Antibody side chains at the surface of an S1 domain

The target was the S1 motif domain of polyribonucleotide nucleotidyltransferase from Desulforamulus reducens.

Target sequence: GKLYNGKVTRVTDFGCFVEVIPGVMGLPGKEGLVHISQLAFQRVEKTEDIVKEGEVIAVKAIGYDQQGRLKLSKK

The binder began as this antibody Fv: VH: QVQLVQSGAEVKKPGSSVKVSCKASGYTFTKYLIHWVRQAPGQGLEWIGVILPKDMLTAYNQKFKGRATITADKSTSTAYMELSSLRSEDTAVYYCARTEGGGSISSRILDVWGQGTLVTVSS VL: QIQLTQSPSSLSASVGDRVTITCSASSSVKRLYWYQQKPGKAPKAWIYKAKNLESGVPSRFSGSGSGTDYTLTISSLQPEDFATYYCQQYYGVRSTFGGGTKVEIK

Modelled complex:
């Protein structure tokens, strides 16, 4: 539930990859995914309408996927 | 050349699950999205969901969220679609189809289709 | 989600007839595609980005439209054109199909 700062490293049609800022709460340099459904409360057509590569955004951890990848939310 | 070959027909009881496979050949599997589409007897095409195998990223038709699971195995160039809690109205031919993935042009036409897999749900 | 309504749902026509099929979207779409499907077969890619014919599609086919209203036209219907035609759109990576238009021989 805690918010972290993260840098958008790659924008895809499915959402964006975000590198959580190193040294914060045991997530040093971890990359996670903000799925397109987690970018806003309304439906989002394109990830690039909400975020862009290099942008620092506030995210919260919402778990891990089946690949062990950190799941993040911008909601 | 480029082809998608699906697993064989299945007969299932209500309440069970089915997992359909879709083996790709003749192209770089991770460069293309795999969509799943179904067609009930005498009915139109219904989109189920999509996977980008490169990153294992998925999106689903809301109707199937919670029941459909789409996965991929990059080592075998195979995509899978699993549908749980089967009902008689899930009787359909299930297709996989590909489109070029990645970048701003990733939502292109479904240019290669599998042969279809008939799933029959009956008691 | 965006709904696609195809009209008519079916039609009967004679060889040589001009046939027009419509696909209306519930809201504006940017990427509209058409597929041909014959009984017992998987759909085939037919028209991409509303107006561009896939390789091998005869020039008697054409597509047009933008926004919410799209058409597929066959200028002179041939025996091999009797099939069901589906439109498809994307909103991001998510997609929907129209209900189909069955073209039958009269």

Residues are numbered sequentially along each chain. The target site combined a hydrophobic patch (Phe14, Phe17 and Leu33) with a charged stretch running from Arg43 to Asp49. At the start, CDR-H2 of VH covered the patch, while CDR-L3 of VL reached target Asp13, Phe14 and Glu45. Every structure and outcome here was computed, and none was measured. Each round altered the best design so far, called the template.

1. When VH leucine 57 was changed to glutamate, the complex was predicted to form far less readily. Leu57 had rested against target Phe14, Phe17 and Leu33, whereas the variant could not be placed reliably on the target. Burying a carboxylate among these nonpolar groups probably cost too much hydration, with no partner to repay it. The template was kept.

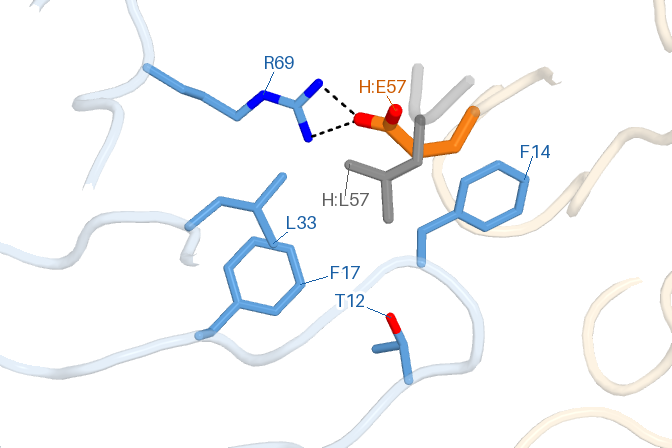
VH leucine 57 (gray) to glutamate (orange), with target residues including Phe14, Phe17 and Leu33 in blue. Here and below, any dashes link polar atoms that lie close in one sampled model; some don't hold up in repeat predictions, and the text doesn't count them.

2. With VL tyrosine 91 changed to lysine, binding was expected to stay about the same. Tyr91 had lain against target Glu45; the lysine lay against target Arg43 instead, bringing like charges together. Contact along its aliphatic stem may have offset the repulsion. The change was not retained.

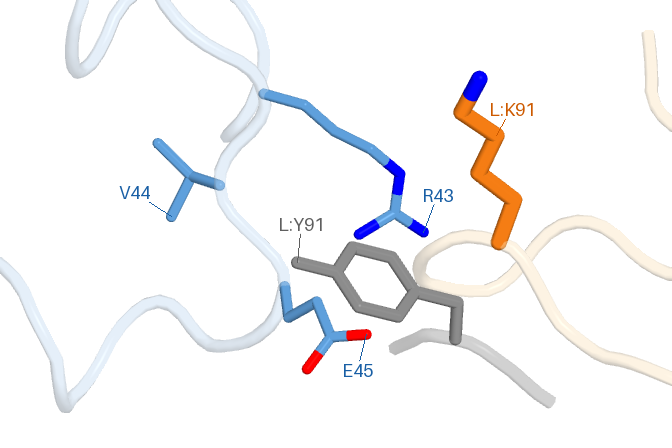
VL tyrosine 91 to lysine, beside target Arg43, Val44 and Glu45.

3. In the VL tyrosine 91 to phenylalanine variant, the modelled interaction was greatly strengthened. Without its hydroxyl, the ring contacted target Arg43 and Val44 as well as Glu45. Elsewhere, VH Met56 gained a backbone hydrogen bond to target Arg69, and VH Leu57 reached target Thr12. The less polar ring probably settled more closely along the loop. This variant became the template.

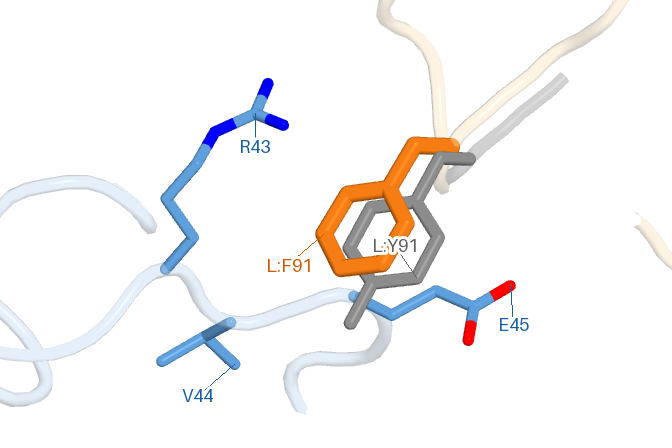
VL tyrosine 91 to phenylalanine, beside target Arg43, Val44 and Glu45.

4. Carrying VH leucine 52 to isoleucine and VH leucine 57 to isoleucine, the binder was predicted to attach far less firmly. Both leucines had touched target Phe14, with Leu57 also covering Thr12, Phe17 and Leu33. No dependable binding geometry emerged. Isoleucine branches nearer the backbone and may have fitted the patch poorly, though neither change could be blamed separately. Both leucines stayed.

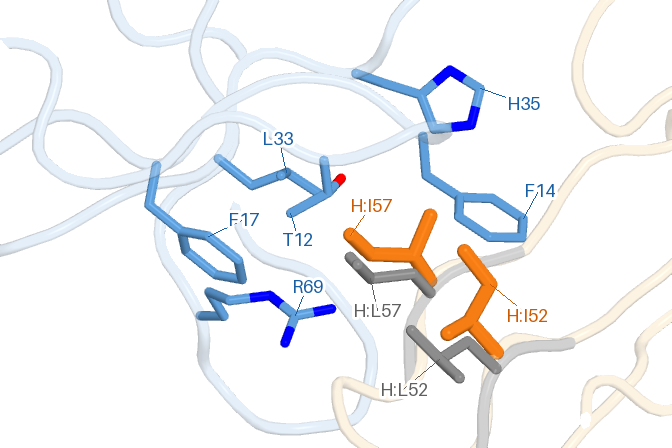
VH leucines 52 and 57 to isoleucine, overlaid on the template's pose near target Phe14, Phe17 and Leu33.

5. When VL arginine 94 was changed to serine, the complex was predicted to form less readily. Arg94 had sat near target Arg43, an apparent repulsion, while serine made no lasting contact. VL Gly92 gained a main-chain hydrogen bond with target Glu45, but VH Met56 lost target Gln67 and Arg69, and VH Leu57 lost target Thr12. The arginine, which was kept, may have helped orient the binder despite its charge.

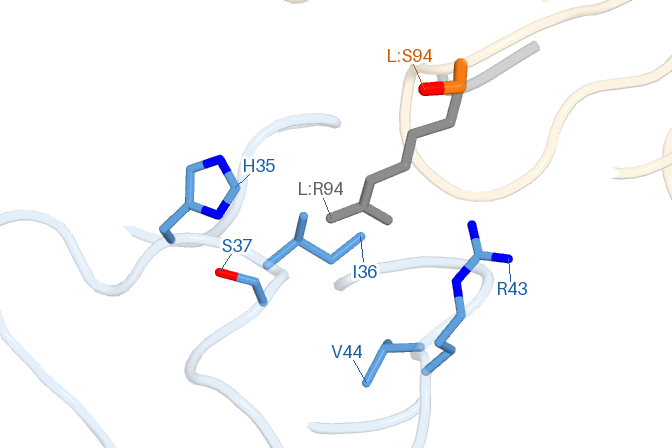
VL arginine 94 to serine, near target Ile36, Arg43 and Val44.

6. With VL valine 93 changed to threonine, predicted binding improved. Valine had contacted target Asp13 and Phe14; threonine kept only Phe14, and the binder shifted. VH Leu52, Lys54 and Arg108 gained packing against target Thr12, Arg10 and Asp13, respectively. Meanwhile VH Leu33 left target Phe14, and VH Met56 lost its hold on target Gln67 and Arg69. A polar side chain of similar size perhaps suited this edge of the patch, or the benefit came from the new seating. Thr93 joined the template.

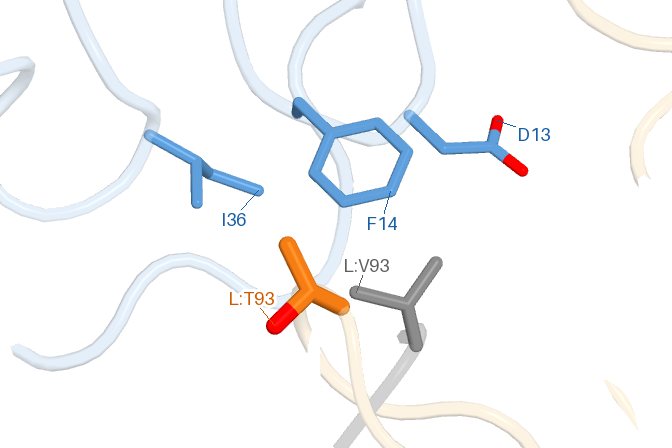
VL valine 93 to threonine, with target Asp13, Phe14 and Ile36.

7. In the VH methionine 56 to asparagine variant, the computed interaction was roughly preserved. Methionine had only grazed target Gln67, whereas Asn56 lay against it and made a backbone hydrogen bond. Such a bond may bring little net gain when it replaces one to water. The template was unchanged.

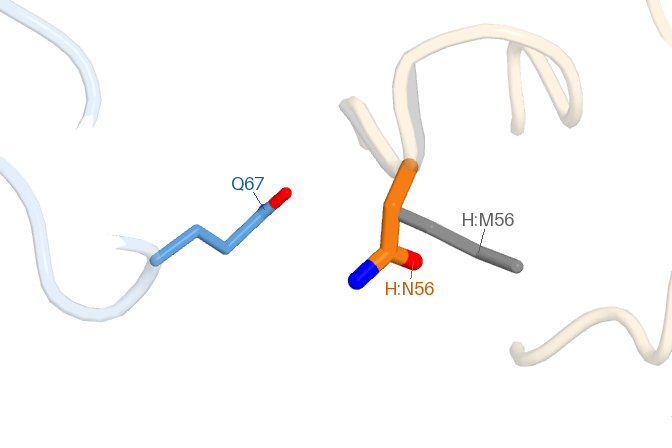
VH methionine 56 to asparagine, beside target Gln67.

8. Carrying VL tyrosine 90 to lysine, the binder was expected to attach about as firmly. Both residues merely brushed target Glu45, so the added positive charge found no salt bridge there, and VL Lys30 lost its bridge to target Asp49. Position 90 seemed too peripheral to exploit the nearby acid, and tyrosine stayed.

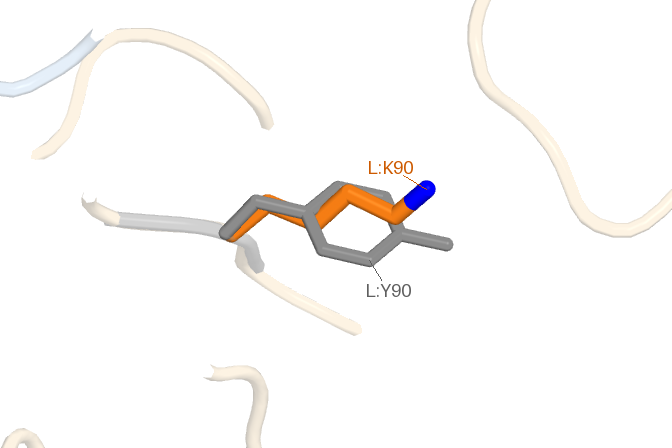
VL tyrosine 90 to lysine, with no target residue close enough to be drawn.

9. When VL arginine 31 was changed to valine, the complex was predicted to form less readily. This CDR-L1 arginine had hydrogen-bonded to the backbone of target Glu45 and leaned on Lys46. Valine scarcely reached Glu45, and VH Arg108 lost its packing against target Asp13. A short side chain with no donor probably could not do the same work, and Arg31 was kept.

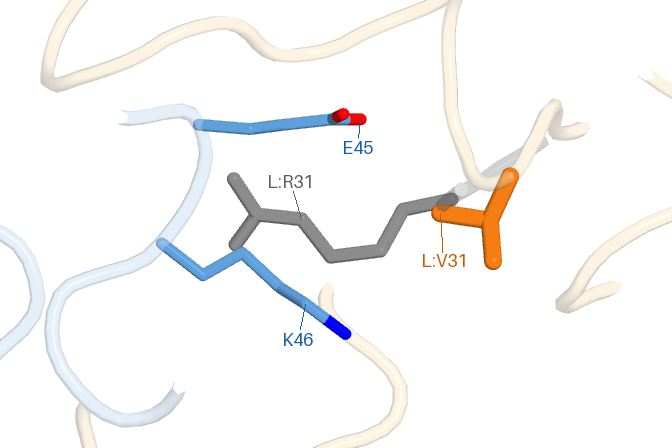
VL arginine 31 to valine, beside target Glu45 and Lys46.

10. With VL phenylalanine 91 changed to tryptophan, modelled binding stayed about the same. The indole kept the contacts with target Arg43, Val44 and Glu45 and added a hydrogen bond to the Arg43 backbone. VL Arg31 gained a salt bridge to target Glu45, and VH Gly102 a backbone hydrogen bond to target Asp13. However, VL Lys30 lost its bonds to target Glu45 and Asp49. Gains and losses apparently cancelled, and Phe91 remained.

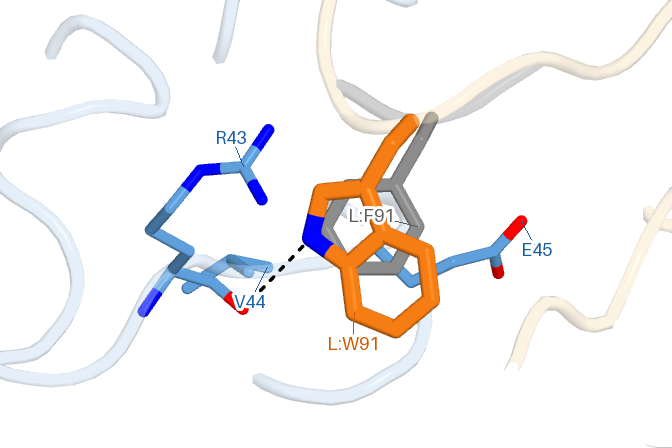
VL phenylalanine 91 to tryptophan, beside target Arg43, Val44 and Glu45.

11. In the variant combining VH valine 50 to leucine with VH leucine 57 to isoleucine, the predicted interaction was greatly weakened. Position 50 still touched target Phe14, but Ile57 kept only Phe14 and lost target Leu33. VH Leu52 also left target Thr12, although VH Leu33 regained Phe14. Together with round 4, this cast suspicion on isoleucine at 57, which had not been tested alone. Neither change was kept.

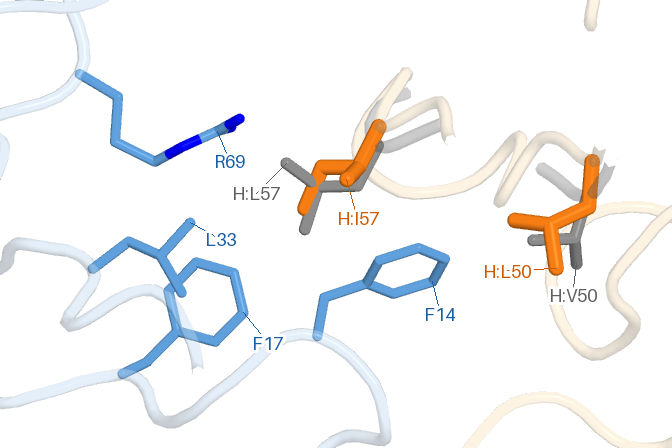
VH valine 50 to leucine and leucine 57 to isoleucine, with target Phe14, Phe17 and Leu33.

12. Carrying VH methionine 56 to asparagine and VH threonine 58 to isoleucine, the binder was predicted to attach more firmly. Asn56 again made a backbone hydrogen bond to target Gln67, while Ile58, like threonine, hardly touched target Phe14. Since Asn56 alone had been neutral, Ile58 appeared to make the difference, by itself or together with it. The contacts did not explain how. Both changes entered the template.

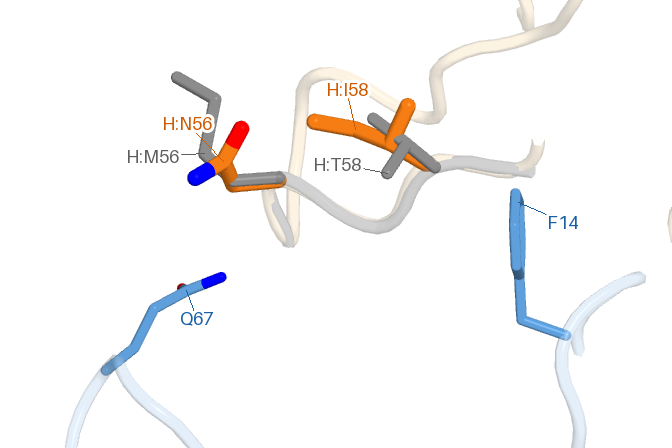
VH methionine 56 to asparagine and threonine 58 to isoleucine, with target Phe14 and Gln67.

13. When VH alanine 59 was changed to tyrosine and VL arginine 31 to phenylalanine, the complex was expected to form far less readily. Ala59 had sat against target Phe14, and Arg31 had engaged target Glu45 and Lys46. The variant had no trustworthy placement. Tyrosine may have crowded the patch, and phenylalanine lacked the arginine's hydrogen bond donors, but their effects could not be separated. The template stood.

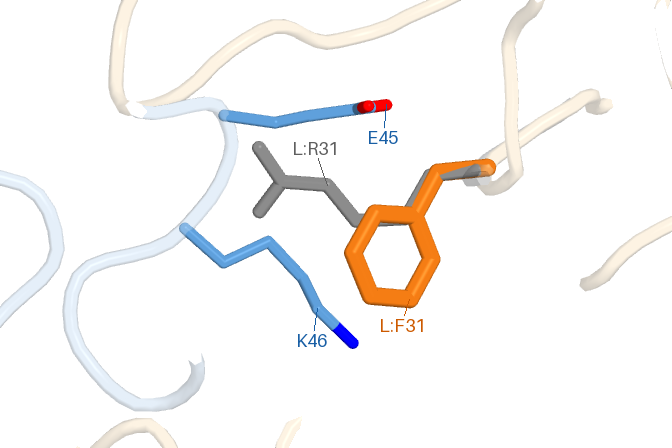
VL arginine 31 to phenylalanine, overlaid on the template's pose beside target Glu45 and Lys46.

14. With VH leucine 33 changed to threonine and VL lysine 30 to serine, predicted binding stayed about the same. In CDR-H1, Thr33 gave up the leucine's contact with target Asp13. Ser30 lost the lysine's packing against target Glu45 and its salt bridge to Asp49, but kept the backbone bond to Glu45 and added hydrogen bonds to Glu45 and Lys46. These may have compensated. Neither change was adopted.

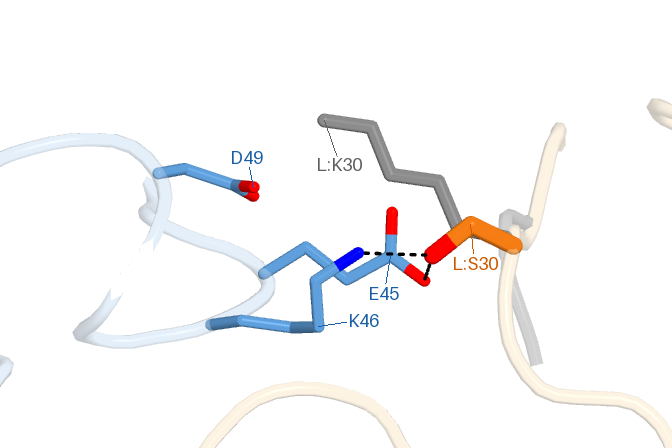
VL lysine 30 to serine, with target Glu45, Lys46 and Asp49.

15. In the variant combining VH leucine 57 to methionine with VH isoleucine 58 to phenylalanine, the modelled interaction was weakened. Met57 touched target Phe14, Phe17 and Leu33 just as leucine had, and position 58 still only skimmed Phe14, so the contacts offered no explanation. Methionine's flexibility or the ring's bulk might have carried a cost. The template was retained.

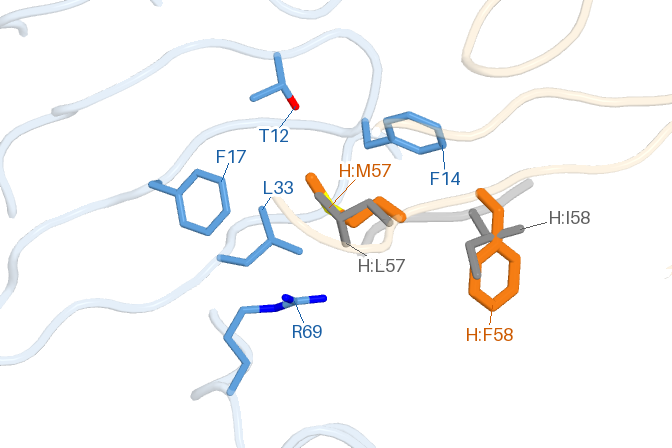
VH leucine 57 to methionine and isoleucine 58 to phenylalanine, near target Phe14, Phe17 and Leu33.

16. Carrying VH valine 50 to tyrosine and VH glycine 103 to phenylalanine, the binder was predicted to attach far less firmly. Val50 had made glancing contact with target Phe14, as had Gly103 of CDR-H3 with target Val11 and Glu48. The variant's position on the target was uncertain. Light contact need not mean spare room: either ring may have clashed, or the loop may have needed glycine's flexibility. Both changes were discarded.

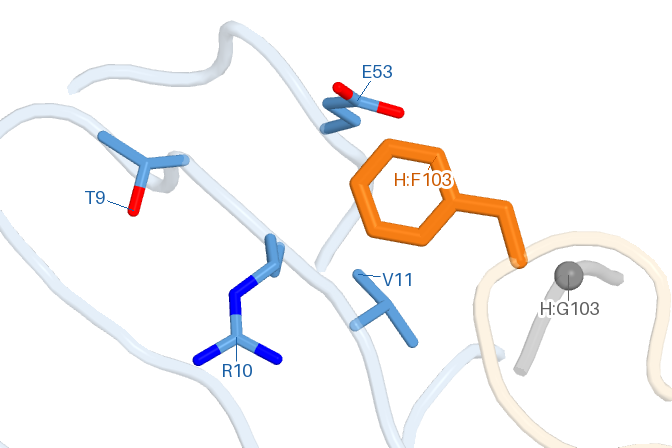
VH glycine 103 to phenylalanine, overlaid on the template's pose near target Arg10 and Val11.

17. When VL lysine 30 was changed to tyrosine, the complex was predicted to form far less readily. Tyrosine still lay against target Glu45 but lost the backbone hydrogen bond to it and the salt bridge to target Asp49. VL Arg31 came close to the like charge of target Lys46, and VH Arg108 lost its packing against target Asp13. Rounds 8, 10 and 14 had tolerated loss of that bridge, so the likelier cause was a bulky ring disturbing the surrounding polar contacts. Lys30 stayed.

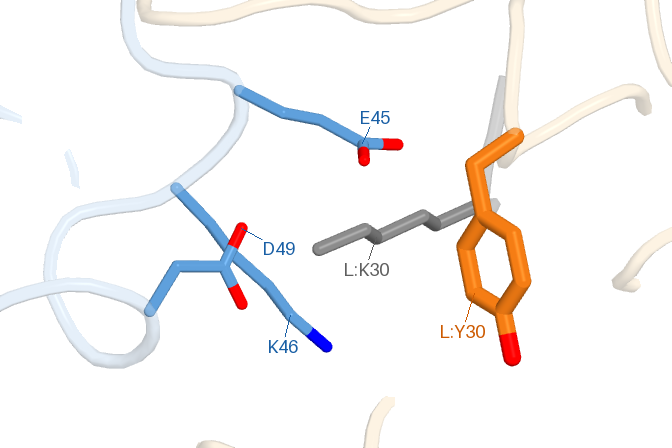
VL lysine 30 to tyrosine, with target Glu45, Lys46 and Asp49.

The best design overall was the template from round 12: VH: QVQLVQSGAEVKKPGSSVKVSCKASGYTFTKYLIHWVRQAPGQGLEWIGVILPKDNLIAYNQKFKGRATITADKSTSTAYMELSSLRSEDTAVYYCARTEGGGSISSRILDVWGQGTLVTVSS VL: QIQLTQSPSSLSASVGDRVTITCSASSSVKRLYWYQQKPGKAPKAWIYKAKNLESGVPSRFSGSGSGTDYTLTISSLQPEDFATYYCQQYFGTRSTFGGGTKVEIK

It differed from the start by VH Asn56 and Ile58 and VL Phe91 and Thr93. It was predicted to bind far better, with a confidently modelled interface.

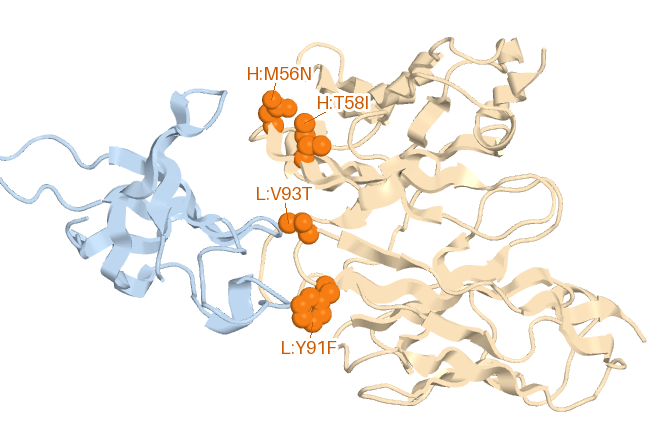
The whole final complex, with the target pale blue, the binder pale orange and the side chains that differ from the start as orange spheres.

For this target, the predictions favored a closely fitted nonpolar cover over the hydrophobic patch. VH Leu57 spanned target Phe14, Phe17 and Leu33, while VH Leu52, the small VH Ala59 and the polar VL Thr93 surrounded Phe14. Nearby, VH Asp55 paired with target Arg10 and VH Arg108 with target Asp13 and Glu48, although neither was varied. VH Asn56 and Ile58 were favored as a pair. Along the charged stretch, the predictions favored phenylalanine at VL 91, with tryptophan about equal, a long hydrogen bond donor such as arginine at VL 31, and lysine or possibly serine at VL 30. They disfavored an acid at VH 57, tyrosine at VL 30, valine at VL 31 and serine at VL 94. On the weaker evidence of paired changes, they also argued against isoleucine at VH 57 and against adding aromatic bulk around target Phe14.